Side-chain substitutions in a minibinder against a TlpA family protein disulfide reductase

The starting design was a helical minibinder of 77 residues, modelled with its fourth helix lying against a bacterial TlpA family protein disulfide reductase. Nothing was measured in a laboratory: every structure and outcome here was computed.

Target sequence: MRAFLFLTLSLFSGALAALQDSGPAANFTLKSAAGDNVRLSEYRGQVVLINFWASWCGPCRQEMPELEAIHRKYADLGFTVFGVNVEQDRAMADRVLRDIPVSFPILFDDDNRVSELYGVDAMPVTVLVDRGGAIRYLHRGYKPGYEDEYEAQVRTLVKE

Starting binder sequence: DSVELLDEIIEYVAEDYGLEKEEPEAKKFVKEFFKKHGIKNLSDLSSEDKNEIFSYFNKKNPDFAFYFRLFFRRLLA

A model of the two together, with the target as the first chain:
Amino acid sequence: MRAFLFLTLSLFSGALAALQDSGPAANFTLKSAAGDNVRLSEYRGQVVLINFWASWCGPCRQEMPELEAIHRKYADLGFTVFGVNVEQDRAMADRVLRDIPVSFPILFDDDNRVSELYGVDAMPVTVLVDRGGAIRYLHRGYKPGYEDEYEAQVRTLVKE
Amino acid sequence: DSVELLDEIIEYVAEDYGLEKEEPEAKKFVKEFFKKHGIKNLSDLSSEDKNEIFSYFNKKNPDFAFYFRLFFRRLLA
């Protein structure tokens, strides 16, 4: 009964925090692991796969090598991956990245403003943004095999 | 009641994300925190108060802390 009450309150308080599956991708600026500020709106003209992840998330770690493979395959066709880490303290994320190195930007959402802006309610969440900055595909969670769907979608978007 | 609203978020996160072991300590902490700081309404929490609560939960269980923070902010939005 308590879950129904909280869910009901969420529905009546508005849809601003709902996980967005279409329309303009909300802009943001986050600091990367390399120390640079990365702004989504500066990537217009490229397809962007935004992946929300955490070090405590097993499926997140399981999919990271697959995202790296897709990143390497399509980077020269106007594609990038943003690995948005949601943790308040990056120490554990840094440990994961030592064990599972990736070449795509890792961004830190340590106050969870971007996670909130995108209405993240699962882990991982994957959002595909087209060259014009519109959300085209959204995925909650990960199981082995989902990366084939990601890759097919990336192929569709890079050809546009 | 402000404590009751946070108890409901704690219960929802605990149940929905399989984090039931965190529930009793989280409820106790919030109740004691509101009493210590004389907080009657959720809107009375300062930025420092919110950060203290989030930091405590993050130290205890980061995945609980992540979901709690997002649903707490959603309630206030």
């Amino acid at each position: 009964m308590r879950a129904f009450l909280f869910l009901t309150l969420s529905l009546f308080s508005g849809a601003l925090a709902a996980l967005q599956d279409s329309g303009p991708a909300a802009n943001f600026t986050l600091k990367s692991a390399a120390g640079d500020n990365v702004r989504l709106s500066e990537y217009r003209g490229q397809v962007v796969l935004i992946n929300f992840w955490a070090s405590w998330c097993g499926p997140c770690r399981q999919e990271m090598p697959e995202l790296e493979a897709i990143h390497r395959k399509y980077a020269d066709l106007g594609f990038t991956v943003f690995g948005v880490n949601v943790e308040q303290d990056r120490a554990m994320a840094d440990r994961v990245l030592r064990d599972i190195p990736v070449s795509f930007p890792i961004l830190f959402d340590d106050d969870n403003r971007v996670s909130e802006l995108y209405g993240v309610d699962a882990m991982p969440v994957t959002v595909l943004v087209d060259r014009g900055g519109a959300i085209r595909y959204l995925h909650r969670g990960y199981k082995p095999g989902y990366e084939d769907e990601y890759e097919a979608q990336v192929r569709t978007l890079v050809k546009e | 009641d402000s404590v009751e609203l946070l108890d409901e978020i704690i219960e929802y996160v605990a149940e929905d994300y399989g984090l039931e072991k965190e529930e009793p300590e989280a409820k106790k902490f919030v109740k004691e925190f509101f009493k210590k700081h004389g907080i009657k309404n959720l809107s009375d929490l300062s930025s420092e108060d919110k950060n203290e609560i989030f930091s405590y939960f993050n130290k205890k269980n980061p995945d609980f802390a992540f979901y709690f923070r997002l649903f707490f902010r959603r309630l206030l939005a």

On that helix, binder F66 sat among target W56, V86, N112, S115, V120 and M123, while binder P62 and D63 rested against target W56. Binder R69 hydrogen bonded to the target's D110 to N112 loop, and binder R73 formed a salt bridge with target E116. From the first helix, binder Y17 reached the backbone of target D121. Each variant was built from, and compared with, the best design up to that point, called the parent.

In the variant with E15->W and L70->Q, the binder's predicted hold on the target was weaker. Binder E15 had made no lasting contact, whereas L70 had lain against target S115 and E116. The variant could not be placed reliably. Losing the leucine's nonpolar surface may have mattered, but the two substitutions could not be judged separately.

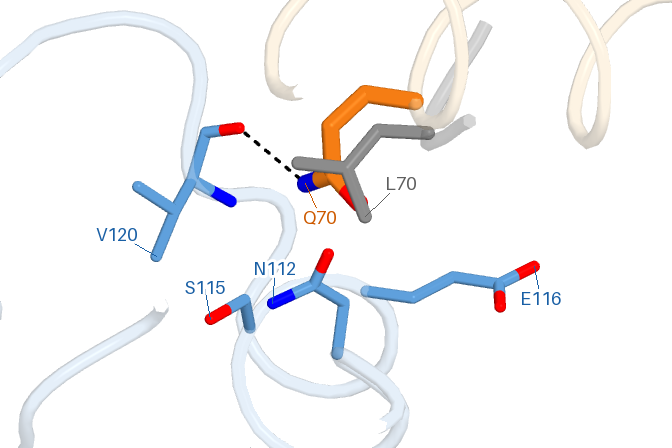
Binder L70->Q near target N112, S115, E116 and V120, with the old side chain in gray, the new one in orange and target residues in blue. The close-ups each come from a single predicted structure, whose polar contacts are dashed; the discussion ignores those that don't recur across predictions.

When F54->L was introduced, binding was predicted to weaken sharply. Binder F54, on the third helix, had only grazed target Q88, yet with leucine no dependable binding arrangement emerged. So small a contact hardly explained the loss, and the ring may instead have supported the binder's own fold.

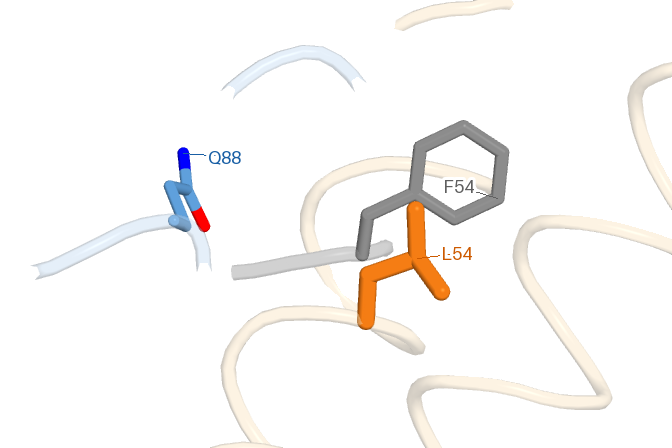
Binder F54->L beside target Q88.

The variant combining F54->L and R74->Y was predicted to engage the target far less strongly than the parent did. Binder R74 had touched target A17, and the new complex was too uncertain to interpret. Since F54->L had been very damaging alone, the result said little about the tyrosine except that it provided no rescue.

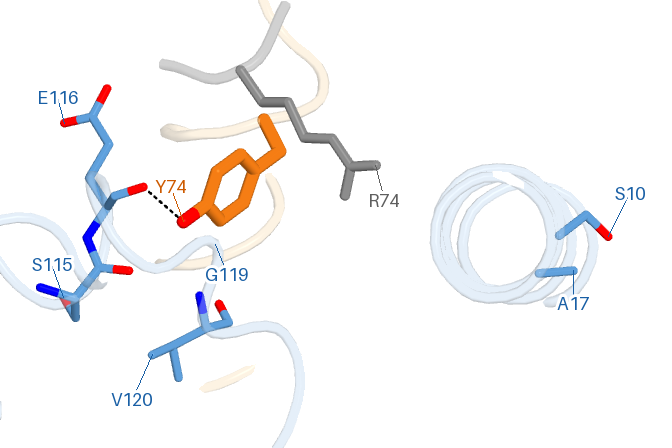
Binder R74->Y with target S10, A17, E116 and V120.

Set against the parent, N58->Q with L70->Q gave far worse predicted binding. Binder N58 had leaned on target Q88, and binder L70 on target S115 and E116, but neither glutamine could be located with confidence. Both variants containing L70->Q had now lost ground, which cast suspicion on it without isolating it.

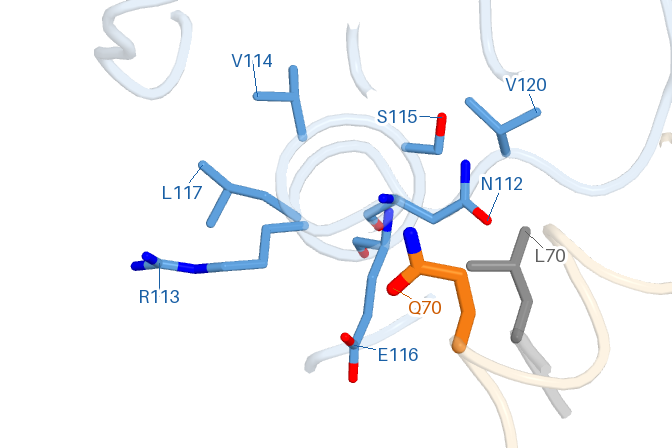
Binder L70->Q, with the variant overlaid on the parent's pose, near target N112, S115, E116 and V120.

With F71->E, the modelled hold on the target was much weaker. Binder F71 had no consistent target partner, and the variant found no convincing position, so contacts offered no explanation. Replacing an aromatic ring with a charge may have disturbed the packing behind the fourth helix.

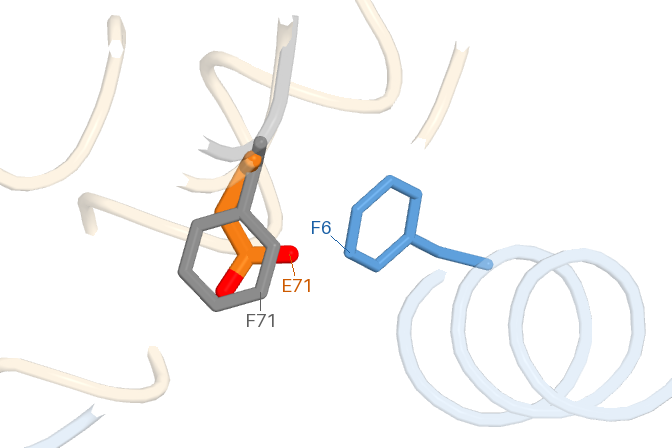
Binder F71->E, with the variant overlaid on the parent's pose, near target F6.

Introducing I9->T and N58->G was predicted to weaken binding greatly. Binder I9 had no regular contact with the target, glycine removed the side chain that had met target Q88, and the variant's placement was uncertain. Both threonine and glycine are poor helix formers, so either might have unsettled the binder.

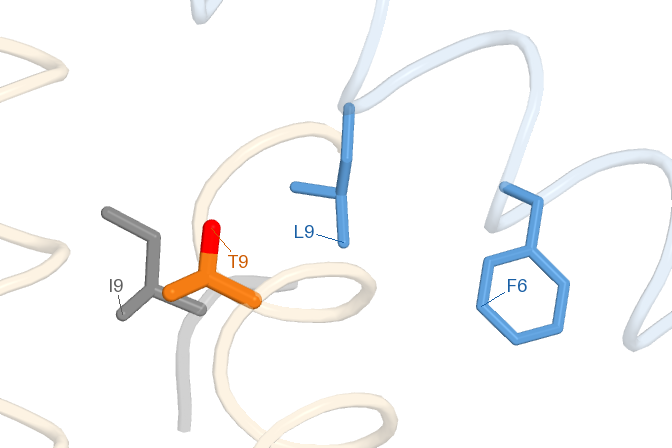
Binder I9->T near target F6 and L9.

The D63->F variant engaged the target far less strongly than the parent in the prediction. Binder D63 had rested on target W56, and although two aromatic rings can stack, no trustworthy complex formed with phenylalanine. The space beside the tryptophan was possibly too tight for it.

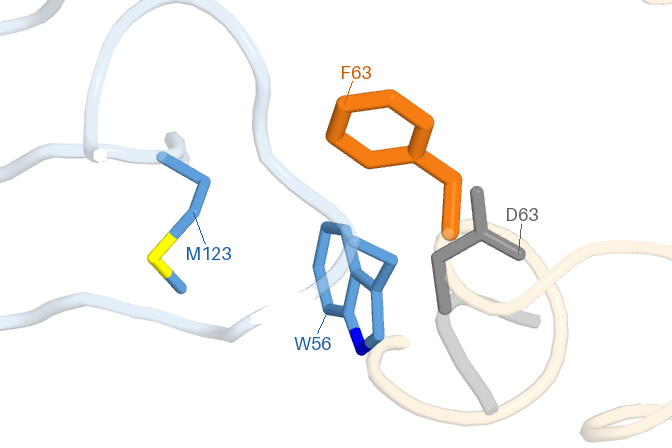
Binder D63->F beside target W56 and M123.

Compared with the parent, D63->A gave better predicted binding. Alanine kept the contact with target W56, and binder Y67 now settled against target A122 and hydrogen bonded to the backbone of target M123. Binder Y12 and N58 let go of target F6 and Q88, respectively, and binder R69 lost its bond to the target D111 backbone. A small, helix-friendly methyl group plausibly suited the tryptophan better than either a charge or a bulky ring. This variant became the parent.

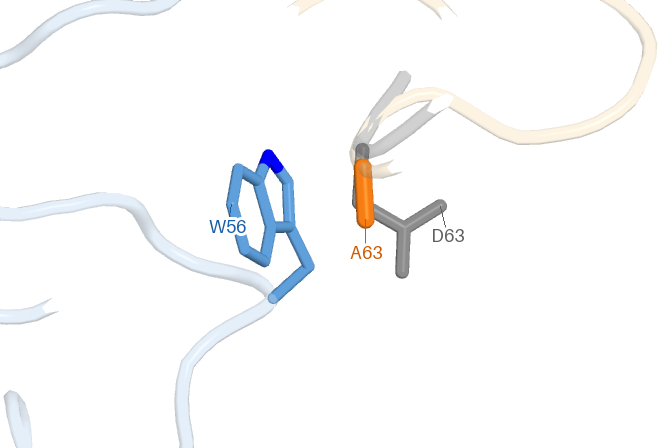
Binder D63->A beside target W56.

In the variant with R69->K and L70->A, the computed hold was much weaker. The binder shifted, and its K69 kept a hydrogen bond to target N112 and paired with target E116, but lacked the arginine's contacts with target D110 and D111. Binder A70 met target D121 instead of S115 and E116, while binder F66 left target N112. Arginine's broad, flat tip can bond to a loop in ways lysine cannot, though shrinking the leucine may have contributed just as much.

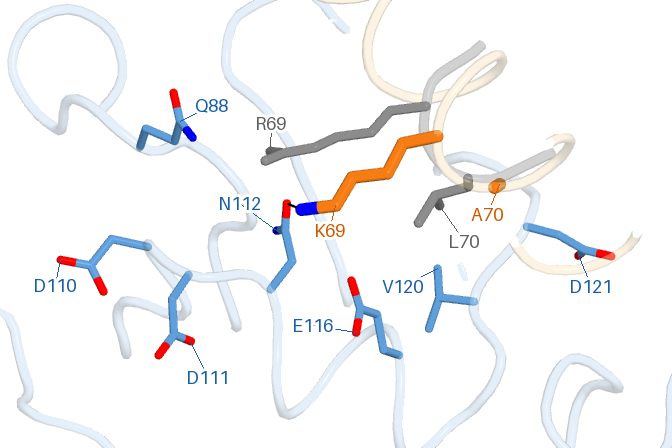
Binder R69->K and L70->A with target D110, D111, N112, E116 and D121.

When Y67->F was introduced, binding was predicted to improve. Without its hydroxyl, the ring gave up the hydrogen bond to target M123 and lay against target W56 and A122 instead of D121 and A122. Elsewhere, binder E15 paired with target R2, binder L70 reached target V120, and binder R73 bonded to the target N112 backbone. These gains apparently outweighed the lost bond, and the variant, carrying D63->A and Y67->F, became the parent.

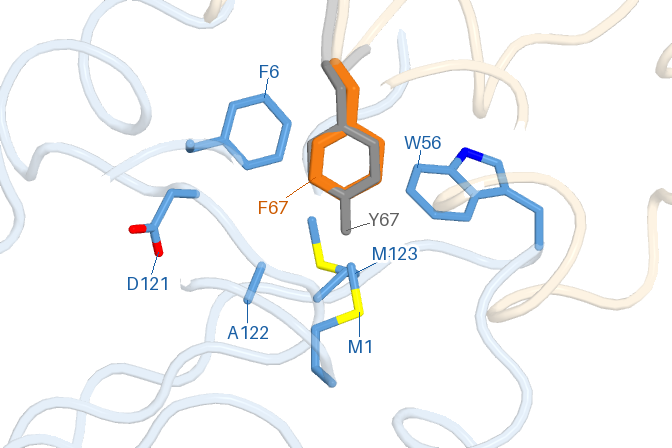
Binder Y67->F among target W56, D121, A122 and M123.

The F54->Y variant was expected to engage the target far less strongly than the parent did. Binder F54 had rested on target Q88, whereas tyrosine made no lasting contact, and binder L70 slipped off target V120. With both leucine and tyrosine faring badly, the position seemed to need phenylalanine's particular shape and nonpolar tip.

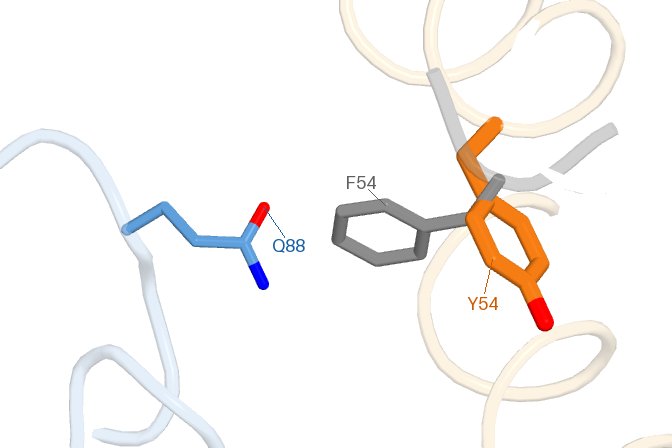
Binder F54->Y beside target Q88.

Relative to the parent, L70->K gave worse predicted binding. The leucine had covered target S115, E116 and V120. Lysine formed a salt bridge with target E116 and a hydrogen bond to the target V120 backbone, but binder R73 and R74, respectively, lost those same interactions, and binder F66 parted from target V120. The new charge appeared to take partners from its neighbors while costing nonpolar packing.

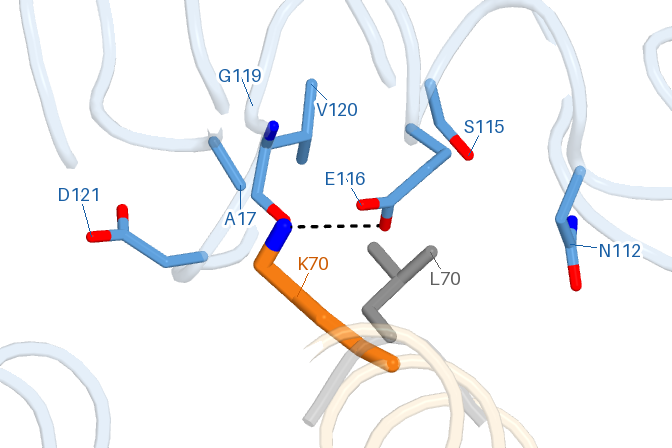
Binder L70->K among target S115, E116, V120 and D121.

In the variant with D16->R and F67->Y, the predicted hold on the target was far stronger. Binder D16 had paired with target R2, whereas R16 formed a salt bridge with target D121 as the binder shifted. Binder Y17 moved from target W56 and C57 onto target D121, binder N58 returned to target Q88, and binder E15 released target R2. The restored binder Y67 kept the ring's contacts and regained the bond to the target M123 backbone.

This variant became the parent. It differed from the earlier D63->A design only by D16->R and ranked above it, so the arginine was beneficial alongside Y67, probably by anchoring the first helix to the acidic target D121. Whether tyrosine was better than phenylalanine once arginine was present went untested.

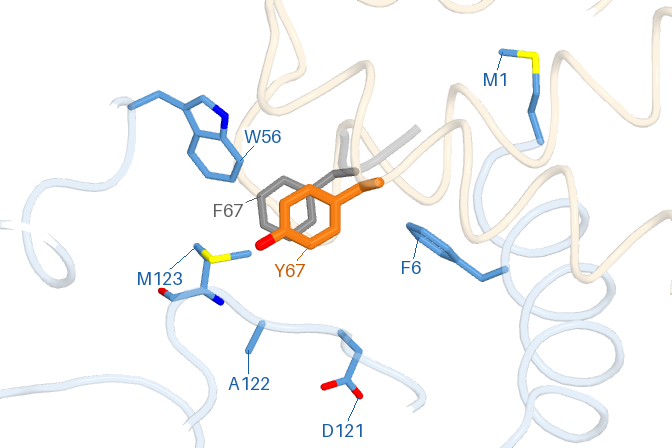
Binder F67->Y among target W56, D121, A122 and M123.

Introducing F54->K and A65->Q was predicted to weaken binding severely. Both original residues had brushed target Q88, and neither replacement kept a steady contact. The binder moved, pulling its R16 and Y17 away from target D121. The loss fitted the other changes at binder position 54, although the glutamine's share was unknown.

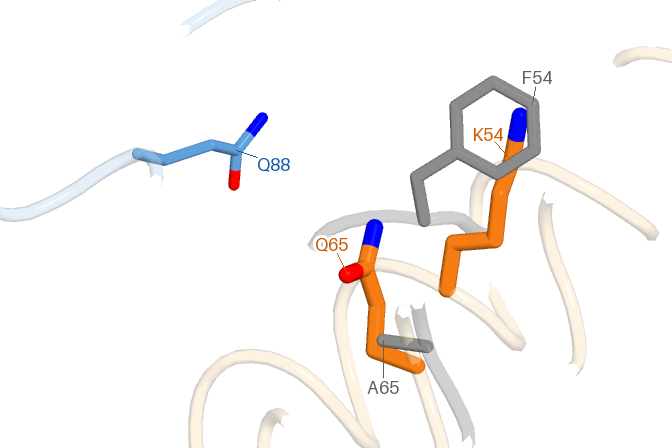
Binder F54->K and A65->Q near target Q88.

The L75->W variant was predicted to engage the target about as strongly as the parent did. Binder L75 had no regular partner, while tryptophan reached target F6 and S13, and binder R74 picked up target S13 and A17. This extra contact with the target's N-terminal stretch brought no clear benefit, and the parent was kept.

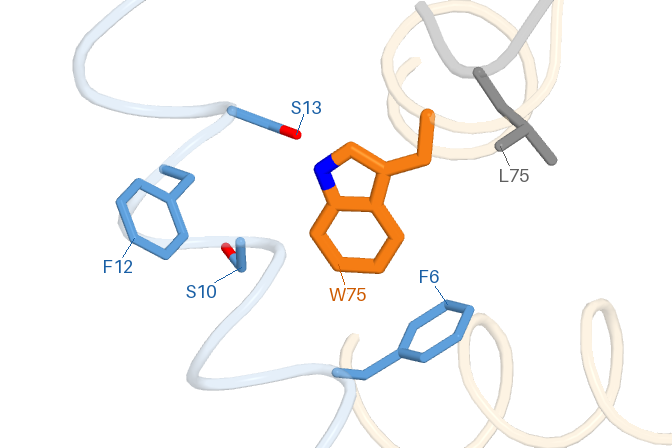
Binder L75->W near target F6, S10, F12 and S13.

Against the parent, Y12->F came out roughly equivalent in predicted binding. Neither ring touched the target consistently, so the hydroxyl probably had little to contribute. The substitution was not carried forward.

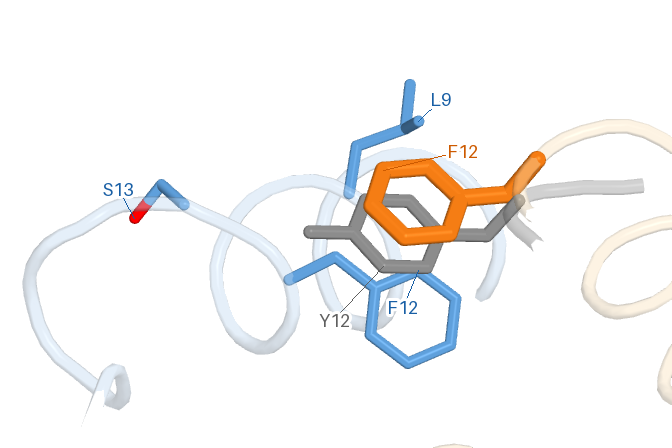
Binder Y12->F near target L9, F12 and S13.

With R16->K and L75->Y, the modelled hold was essentially unchanged. Binder K16 only skimmed target D121, where arginine had made a salt bridge, and binder Y75 gained a contact with target L7. The changes may have offset each other, or having a positive charge instead of aspartate at binder position 16 may have mattered more than the bridge itself. The parent stayed.

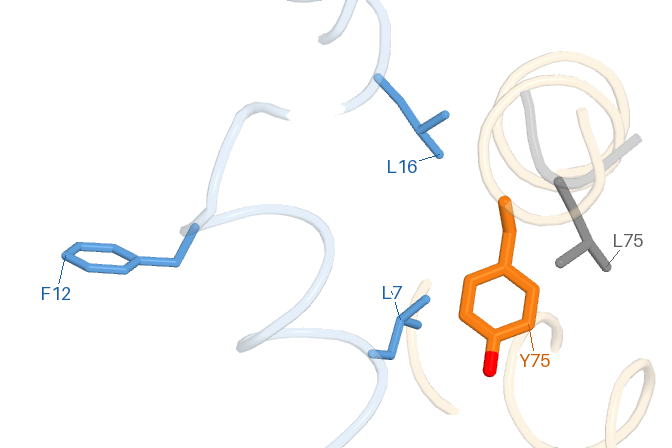
Binder L75->Y near target L7, F12 and L16.

The best design overall carried D16->R and D63->A, with position 67 back at its original tyrosine. Its interface was modelled with confidence, and its predicted binding was far better than that of the start.

Final binder sequence: DSVELLDEIIEYVAERYGLEKEEPEAKKFVKEFFKKHGIKNLSDLSSEDKNEIFSYFNKKNPAFAFYFRLFFRRLLA

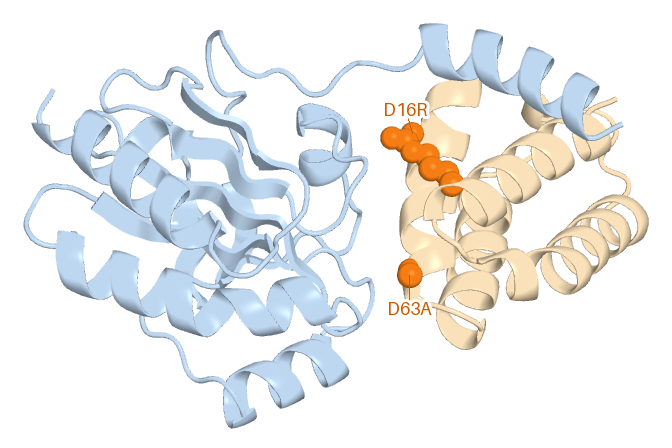
The whole final complex, with the target in pale blue, the binder in pale orange and the side chains from D16->R and D63->A as orange spheres.

Taken together, the predictions favored an interface carried by the binder's fourth helix. Its nonpolar face placed P62 and a small, uncharged A63 against target W56, F66 in the patch around target V86, V120 and M123, an aromatic ring at position 67 over target A122, and L70 against target S115 and E116. Around that face, they favored positive side chains near the target's acidic residues: binder R69 on the target's D110 to N112 loop, binder R73 at target E116, and arginine, or perhaps lysine, at binder position 16, joining binder Y17 near target D121.

The predictions disfavored a bulky ring or an acid at binder position 63, lysine at position 70, and every tested replacement of binder F54 or F71, even though those rings made little contact with the target. Larger aromatic side chains at binder position 75, reaching toward the target's N-terminal stretch, offered no clear predicted gain.